Antibody substitutions at a site on limonene-1,2-epoxide hydrolase

This site on bacterial limonene-1,2-epoxide hydrolase mixes methionines and phenylalanines with acidic side chains and exposed backbone. A binder has to cover the nonpolar surface while compensating polar groups for the water it displaces.

Target sequence: MSDSKQQVLDFIEAWNRLDYDAIYAAMADDIFYHNIPMEPCVGIDAVRAFFEGSGMGSDGAEWIVHHIVAEGDTVLTERTDKFRINGQWIAIRVMGTFEMREGKIAKWRDYFDLAEFQNQMAAAMGAAAS

Starting antibody Fv: VH: QVQLVQSGAEVRKPGASTKVSCKASGYTFTGSSMHWVRQAPGQGLEWMGIIYINSGYTTYAQKLQGRVTMTRDTSTSTVYMELSSLRSEDTAVYYCARIPVFVTDSGDNKSYWGQGTLVTVSS VL: QSVLTQPSSVSGTPGQRVTISCSGSSSNIANGIVNWYQQLPGTAPKLLIYGNRIRASGVPDRFSGSKSGTSASLAISGLQSEDEADYYCAAEHPILPPAVFGGGTKLTVL

The two are predicted to dock like this:
């Protein structure tokens, strides 16, 4: 049996290293990635385009797991996801779910406050423009 | 089949308001977002704003901030765009559009646009 | 005045490859996602390319998109008379969605 909890922890550590090869390798080709306040991204190509286009983690990342529980192939996390963008740290408080399939992430849903995320992102992008 | 059907053409005087509706069908309305884009005669496309259907959260183009309001009614799967204090330069075709970031919950990667609503501002 | 700069017109003959450029900045193209739209006269725009290079459903593979630095490009190979239209690039941030459109390029097929 694969250890879904450990697989999700390894995925989070890949983010902390900004190891994009490991990040995408952990995902199923048909992954369903949904930032719940926003439209979903379906398929690995869409997920690549989302992360590449957002600039998330360009200068660094620190994803902090506060709590993690697993039931079978379903993993639930409470996190603070920190990203350094244009020299500015942003921090997103997230409740996330992962549904694992054959050792890969098949579904990933993150619940967070969209306005807080957009406000921090805009400030970080505005700092670069100045 | 996905459809966005907009309300009909309007003629307004300067200083008035207009409210254009966009009724969606053929997909899960509440898990989506809706853009509004306008095009003045002979001109290019101008983004006006977005509404996230589930929350009702909106972001507007800076030049329109304070004059535009977007709302939705989930019971009728309809989005509304209201533009106030109209000026002659607001004369345009107004489009609602579902532009997926990458793929929708229906599994396709197309954009869907309403047929357009001509709003003419003249005295 | 468009923040994204496109040539006002481009022309080609059937069978040729043409490209349409889109020039922007670090605040839009470099740190964002570029989409391309086709607009036939009297119709709503139609998405051709999203996510910089991914073809929308039903779009022929002779259409391709690319992005490098602060610039993007739409290429049309095997040009056909039905490709005569206006083409718009657009840039948006996946998290901060004020979309920015280019001024449009009229493609003429000679």
């Amino acid at each position: 049996m694969s250890d879904s909890k450990q697989q999700v922890l390894d995925f989070i550590e890949a983010w902390n290293r900004l190891d994009y090869d490991a990040i995408y390798a952990a995902m199923a080709d048909d992954i369903f990635y949904h930032n719940i306040p926003m439209e979903p991204c379906v398929g690995i190509d869409a997920v690549r385009a989302f992360f590449e286009g957002s600039g998330m983690g360009s200068d660094g990342a620190e994803w902090i797991v506060h709590h993690i529980v697993a039931e079978g192939d379903t993993v639930l996390t409470e996190r603070t996801d920190k990203f350094r963008i244009n020299g500015q740290w942003i921090a997103i408080r997230v409740m996330g779910t992962f549904e694992m399939r054959e050792g890969k992430i098949a579904k990933w849903r993150d619940y967070f406050d969209l306005a807080e995320f957009q406000n921090q992102m805009a400030a970080a992008m505005g700092a670069a423009a100045s | 089949q996905v459809q966005l059907v907009q309300s009909g053409a309007e003629v307004r005087k300067p200083g008035a308001s207009t409210k254009v509706s966009c009724k969606a069908s053929g997909y899960t309305f509440t898990g989506s977002s809706m853009h509004w884009v306008r095009q003045a005669p002979g001109q290019g496309l101008e983004w006006m704003g977005i509404i996230y259907i589930n929350s009702g959260y909106t972001t507007y183009a800076q030049k329109l901030q304070g004059r535009v309001t977007m709302t939705r009614d989930t019971s009728t799967s309809t989005v509304y765009m209201e533009l106030s204090s109209l000026r002659s330069e607001d004369t345009a075709v107004y489009y609602c559009a579902r532009i997926p970031v990458f793929v929708t919950d229906s599994g396709d990667n197309k954009s869907y646009w309403g047929q357009g609503t001509l709003v003419t501002v003249s005295s | 005045q468009s923040v994204l700069t496109q040539p006002s017109s481009v022309s080609g003959t059937p069978g040729q490859r043409v490209t349409i450029s889109c020039s922007g900045s670090s605040s839009n193209i470099a740190n964002g996602i570029v989409n391309w739209y086709q607009q036939l006269p009297g119709t709503a725009p139609k998405l051709l390319i999203y996510g910089n290079r991914i073809r929308a459903s039903g779009v022929p593979d002779r259409f391709s998109g690319s992005k490098s630095g602060t610039s993007a490009s739409l290429a049309i190979s095997g040009l056909q008379s039905e490709d005569e239209a206006d083409y718009y690039c657009a840039a948006e941030h996946p998290i901060l969605p004020p979309a920015v459109f280019g001024g449009g390029t009229k493609l003429t097929v000679l």

All structures and effects on binding come from computation, and none is measured. Binder residues are marked HC (heavy chain) or LC (light chain), and numbering is sequential along each chain. Each mutant is made from the current lead, initially the starting Fv, and compared with it. Substitutions carry forward only when a mutant becomes the lead.

1. The HC V101N and LC L96K substitutions are predicted to reduce affinity sharply. LC L96 lies against target Q118, M121 and A122, whereas HC V101 has no stable contact. Lysine may suit that largely nonpolar patch poorly, but the mutant cannot be placed reliably, and neither change is tested alone.

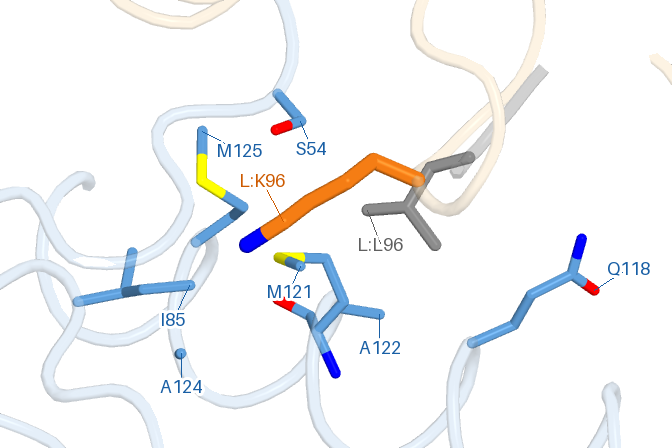
LC L96K overlaid on the earlier pose near target Q118, M121 and A122, with the old side chain gray, the new one orange and target residues blue. In every panel, a dashed line is a polar contact in that particular model; the description keeps to bonds found in a majority of the models.

2. If the binder is given HC S32R, LC I95E and LC P97N, it is expected to bind far worse. LC I95 nestles among target M38, F50, F117, Q118 and M121, while the other replaced residues only graze the target. No dependable pose emerges, but the cost of burying a carboxylate among those side chains is a plausible cause.

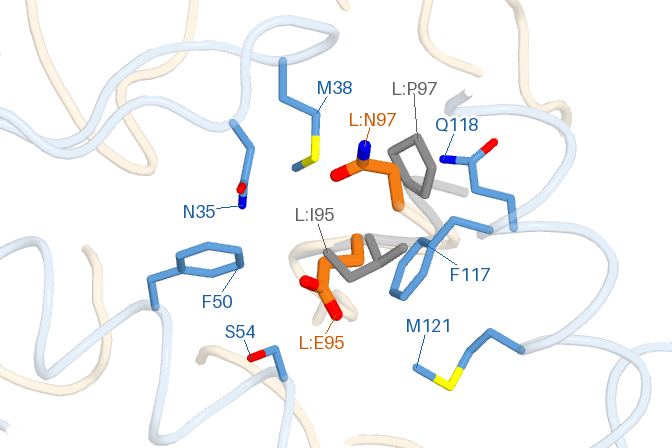
LC I95E and LC P97N with target M38, F50, F117, Q118 and M121.

3. After HC S32A and HC Y52R, the binder is predicted to bind more loosely. HC Y52 contacts target M38 and L114 and hydrogen-bonds to Q118; arginine keeps only M38. HC Y57 also loses target A115, and LC I95 loses target M121. HC position 32 brushes target E39 either way, so losing the tyrosine seems the likelier cause.

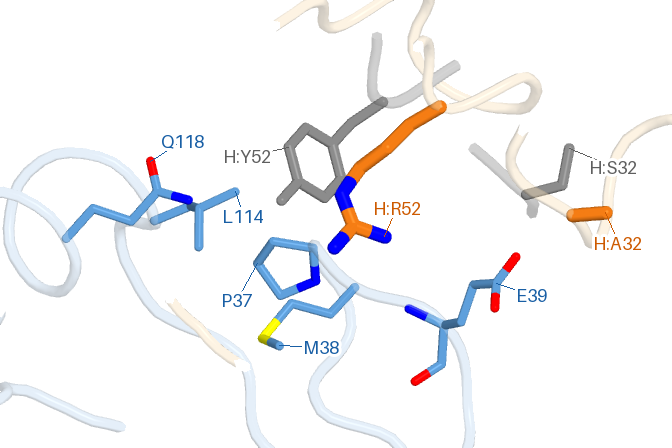
HC Y52R and HC S32A with target M38, E39, L114 and Q118.

4. Put simply, HC S33Y with LC I95F is expected to make this binder stick far less tightly. In the current lead, HC S33 hydrogen-bonds to target E39 through both backbone and side chain, and LC I95 occupies the hydrophobic pocket around target F50. Either larger ring could disturb the fit, but without a reliable pose the cause stays open.

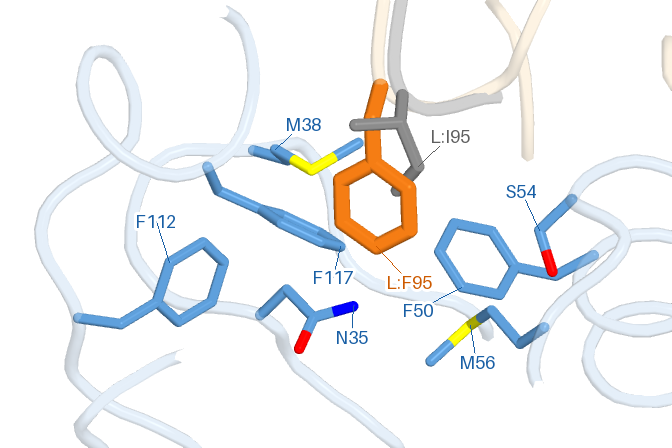
LC I95F with target N35, M38, F50, M56 and F117.

5. Once HC F102P and LC I95M are introduced, the binder is predicted to bind about as before, and the lead is unchanged. Proline gives up the ring's packing against target C41, A46, A49 and F50, only skimming the alanines. LC M95 keeps target M38, F50 and F117 and trades packing on Q118 and M121 for N35 and F112. The changes may offset each other, or both may matter little.

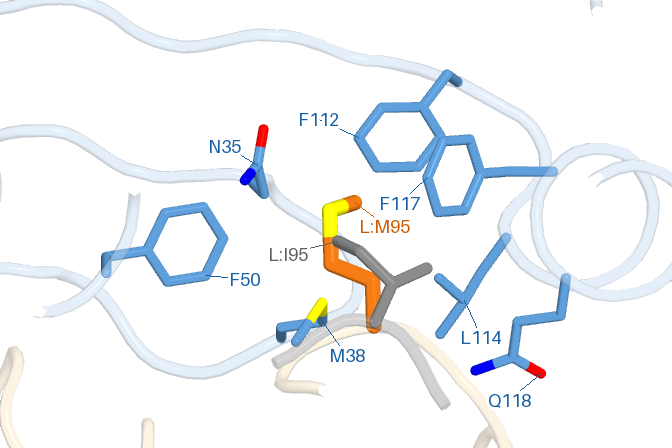
LC I95M with target N35, M38, F50, F112 and F117.

6. For HC Y57S with HC V103W, predicted affinity is improved, and this mutant becomes the current lead. HC V103 rests on target V42, whereas tryptophan covers C41, A46 and F50 and hydrogen-bonds to the P40 backbone. HC F102 moves from target F50 to G53. HC S57 gives up tyrosine's packing and its hydrogen bond to target Q118, so the indole may outweigh that loss, though the effects are not separated.

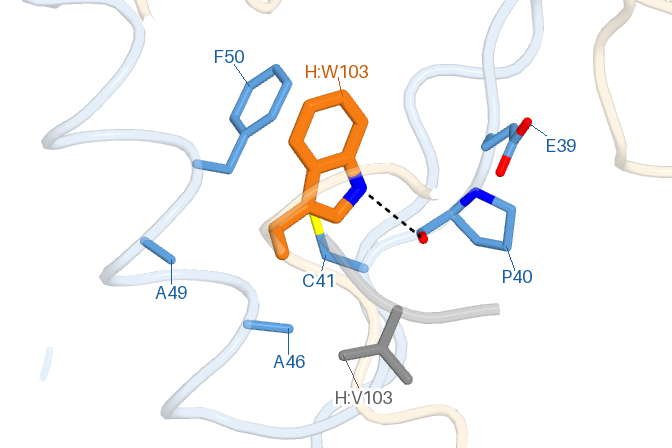
HC V103W near target P40, C41, A46 and F50, with the old binder overlaid on the new pose.

7. The LC H93M, L96I and P97S substitutions reduce computed affinity. LC M93 keeps target M125 but loses histidine's packing on S54 and M121 and its hydrogen bond to the S54 backbone. LC I96 holds target M121 but releases Q118 and A122, and LC S97 loses a faint touch on Q118. Thinner coverage by this loop probably explains the decline.

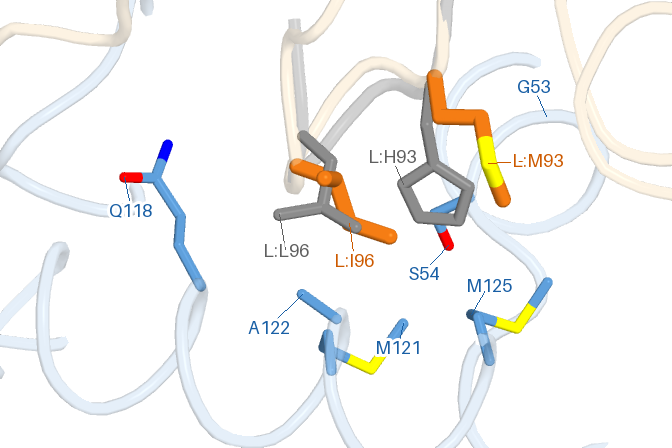
LC L96I and LC H93M with target S54, Q118, M121, A122 and M125.

8. Given HC W103V and LC P94S, the binder is expected to bind better, making this mutant the current lead. LC S94 preserves proline's packing on target F50, G53 and S54 and adds hydrogen bonds to the F50 and G53 backbone. The pose shifts, HC V103 returns to target V42, and HC Y52 regains its bond to target Q118. Serine offers a hydroxyl and a backbone NH that proline lacks, which may more than repay the removal of tryptophan.

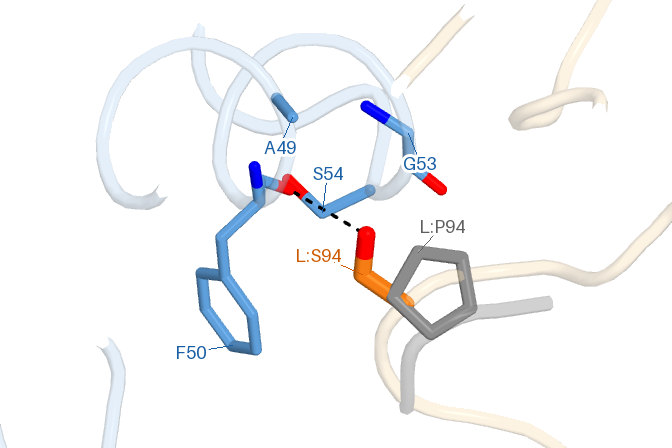
LC P94S with target A49, F50, G53 and S54.

9. After HC V103W, HC D105V and LC I95F, the binder is predicted to bind tighter, and all three pass into the current lead. In a shifted pose, HC W103 spans target E39, C41, A46, A49 and F50 and again bonds to the P40 backbone. HC V105 meets target D45 and A46, where aspartate has no lasting contact and may be repelled. LC F95 trades packing on target Q118 and M121 for N35, S54 and M56, and HC S55 gains a bond to the target P37 backbone. Since phenylalanine fits here, HC S33Y becomes the stronger suspect in mutant 4, although the backgrounds differ.

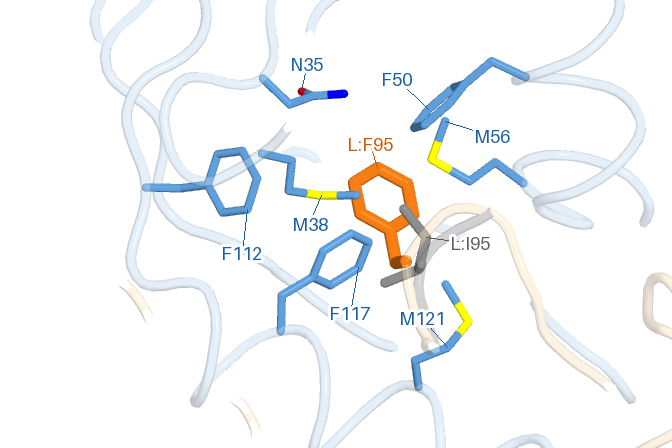
LC I95F with target N35, M38, F50, M56 and F117.

10. Together, HC F102A, LC A30E and LC I33L are expected to make this binder stick less tightly. Alanine loses the ring's contact with target G53, while LC L33 keeps its own, and LC position 30 stays out of contact. HC S33, V101 and W103 all stop packing against target E39, suggesting an indirect disturbance of the heavy-chain loops.

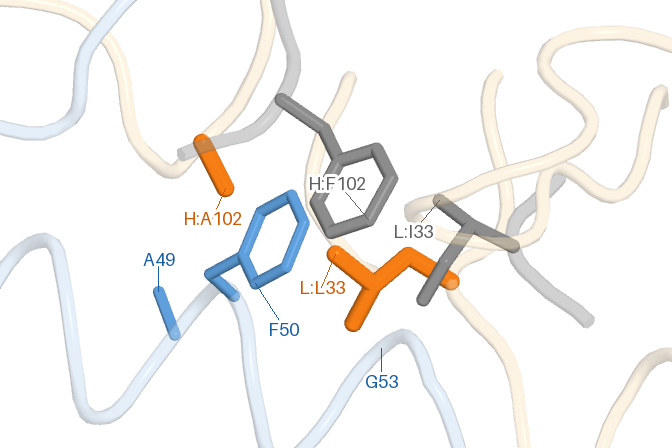
HC F102A and LC I33L with target A49, F50 and G53.

11. Once HC K110E, LC I33L and LC P97S are in place, the binder is predicted to bind more loosely. HC position 110 has no persistent contact in either form, and LC position 33 stays against target G53. LC S97 loses only a glancing contact with target Q118, while HC F102 gains target A49. The contacts do not explain this result.

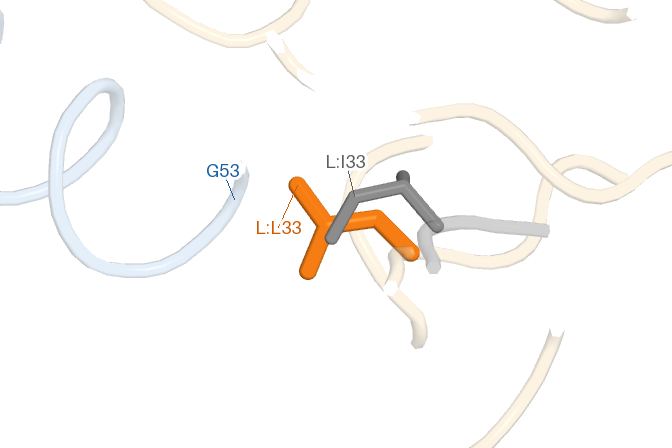
LC I33L beside target G53.

12. For HC W103F with LC F95I, modelled affinity is severely compromised. HC F103 rests only on target V42, leaving the patch around C41, A46 and F50, and it has no ring NH to offer the P40 backbone. LC I95 regains packing on target Q118 and M121 but loses N35, M38, S54 and M56. Earlier leads manage with smaller residues at both positions, so the shifted pose may rely more on these rings.

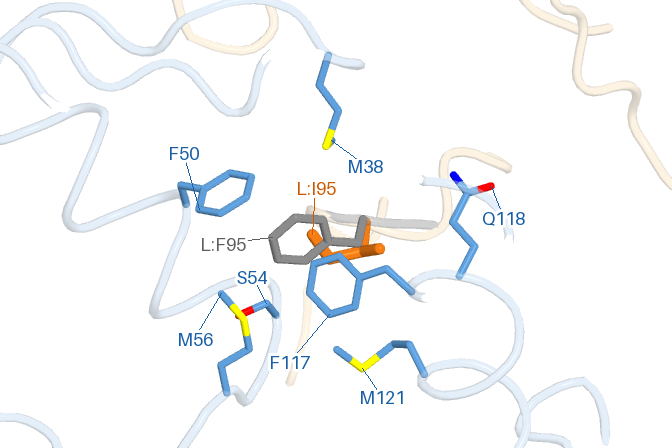
LC F95I with target M38, F50, M56, F117 and M121.

13. The LC I33L and LC E92I substitutions lower predicted affinity. LC L33 extends from target G53 to A49 and E52, and LC I92 just reaches G53, where glutamate has no stable contact. However, HC S55 loses its packing and hydrogen bond at target P37, and HC S33 its packing on target E39. The added light-chain contacts may come at the heavy chain's expense.

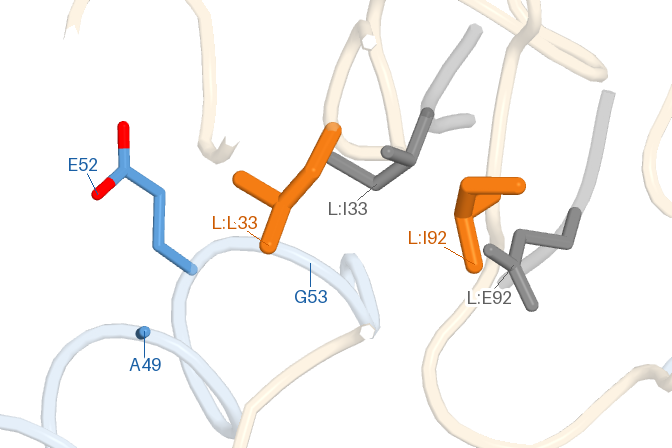
LC I33L and LC E92I with target A49, E52 and G53.

14. If the binder is given HC G31D and LC P97S, it is expected to bind worse. Only marginal contacts disappear, those of HC G31 with target P40 and LC P97 with target Q118, and they explain little. Repulsion between HC D31 and nearby target E39 is possible, as is a change in loop shape on replacing glycine or proline.

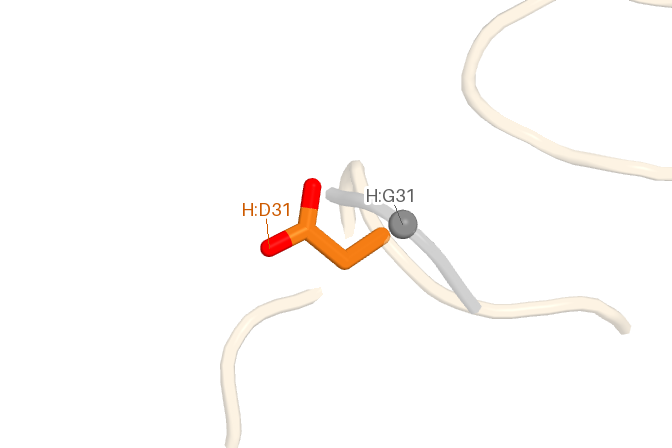
HC G31D, with no target residue near enough to be drawn.

15. After HC Y52I and HC S57M, the binder is predicted to bind much more loosely. HC Y52 covers target P37, M38 and L114, whereas isoleucine scarcely reaches P37. HC M57 settles against target L114, but HC S55 loses its hold on target P37, and LC F95 loses target N35. The aliphatic pair apparently cannot replace the tyrosine's broad face.

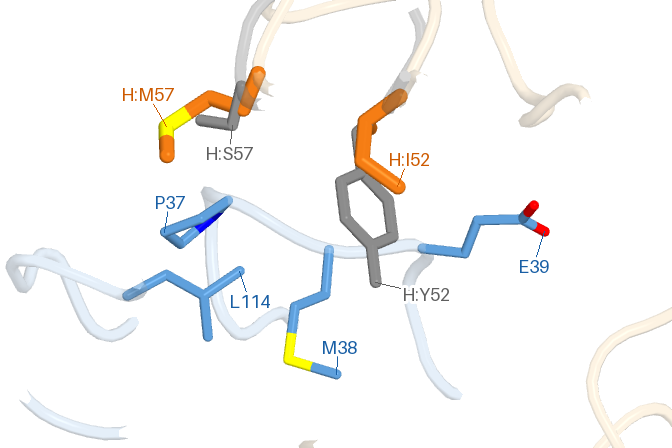
HC Y52I and HC S57M with target P37, M38, E39 and L114.

16. Put simply, HC Y52G, W103M and V105N are predicted to make this binder stick far less tightly. Glycine loses all the tyrosine's contacts. HC M103 reaches only target C41 and V42, without the P40 hydrogen bond, and HC N105 leaves target D45 and A46. The pose shifts and HC S55 lets go of target P37, so the damage is probably shared.

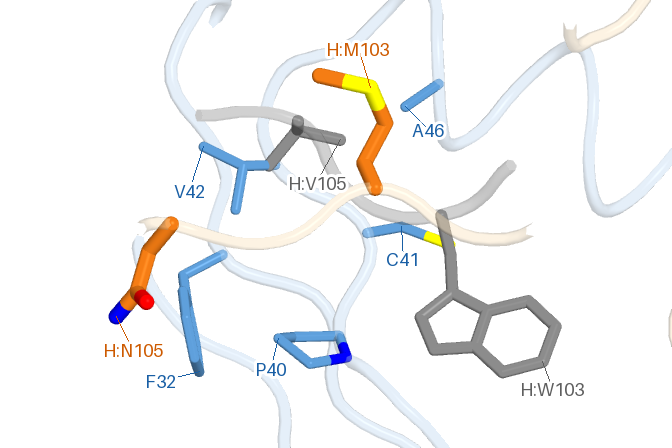
HC W103M and HC V105N near target P40, C41, V42 and A46, with the old binder overlaid on the new pose.

The best design overall is mutant 9, which carries HC Y57S, V103W and D105V with LC P94S and I95F. It is predicted to bind far better than the starting Fv, and its interface is modelled with confidence.

Final sequence: VH: QVQLVQSGAEVRKPGASTKVSCKASGYTFTGSSMHWVRQAPGQGLEWMGIIYINSGSTTYAQKLQGRVTMTRDTSTSTVYMELSSLRSEDTAVYYCARIPVFWTVSGDNKSYWGQGTLVTVSS VL: QSVLTQPSSVSGTPGQRVTISCSGSSSNIANGIVNWYQQLPGTAPKLLIYGNRIRASGVPDRFSGSKSGTSASLAISGLQSEDEADYYCAAEHSFLPPAVFGGGTKLTVL

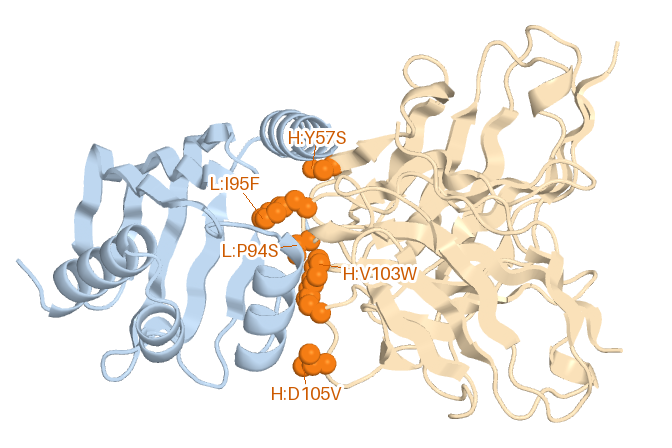
The whole final complex, with the target pale blue, the binder pale orange and side chains that differ from the start as orange spheres.

The predictions favor large aromatic side chains around target F50, supported by hydrogen bonds to exposed backbone. Tryptophan at HC 103 combines broad packing with a bond to target P40, and phenylalanine at LC 95 fills the pocket lined by target M38, F50, M56 and F117. Beside it, a small donor, serine at LC 94, engages the backbone of target F50, G53 and S54.

Around this core, they favor tyrosine at HC 52 over target P37, M38 and L114, valine at HC 105 beside target D45 and A46, and leucine at LC 96 against target M121 and A122. Target E39 is met by HC S33 and a salt bridge from HC R98, and the target P37 backbone by HC S55.

They disfavor charge at LC 95 or 96, bulk at HC 33, loss of the ring at HC 52, and shrinking HC 103 and LC 95 together. Every mutant containing LC I33L or LC P97S also has lower predicted affinity, without a clear structural reason. Because all substitutions come in combinations, each preference at a single position remains an inference.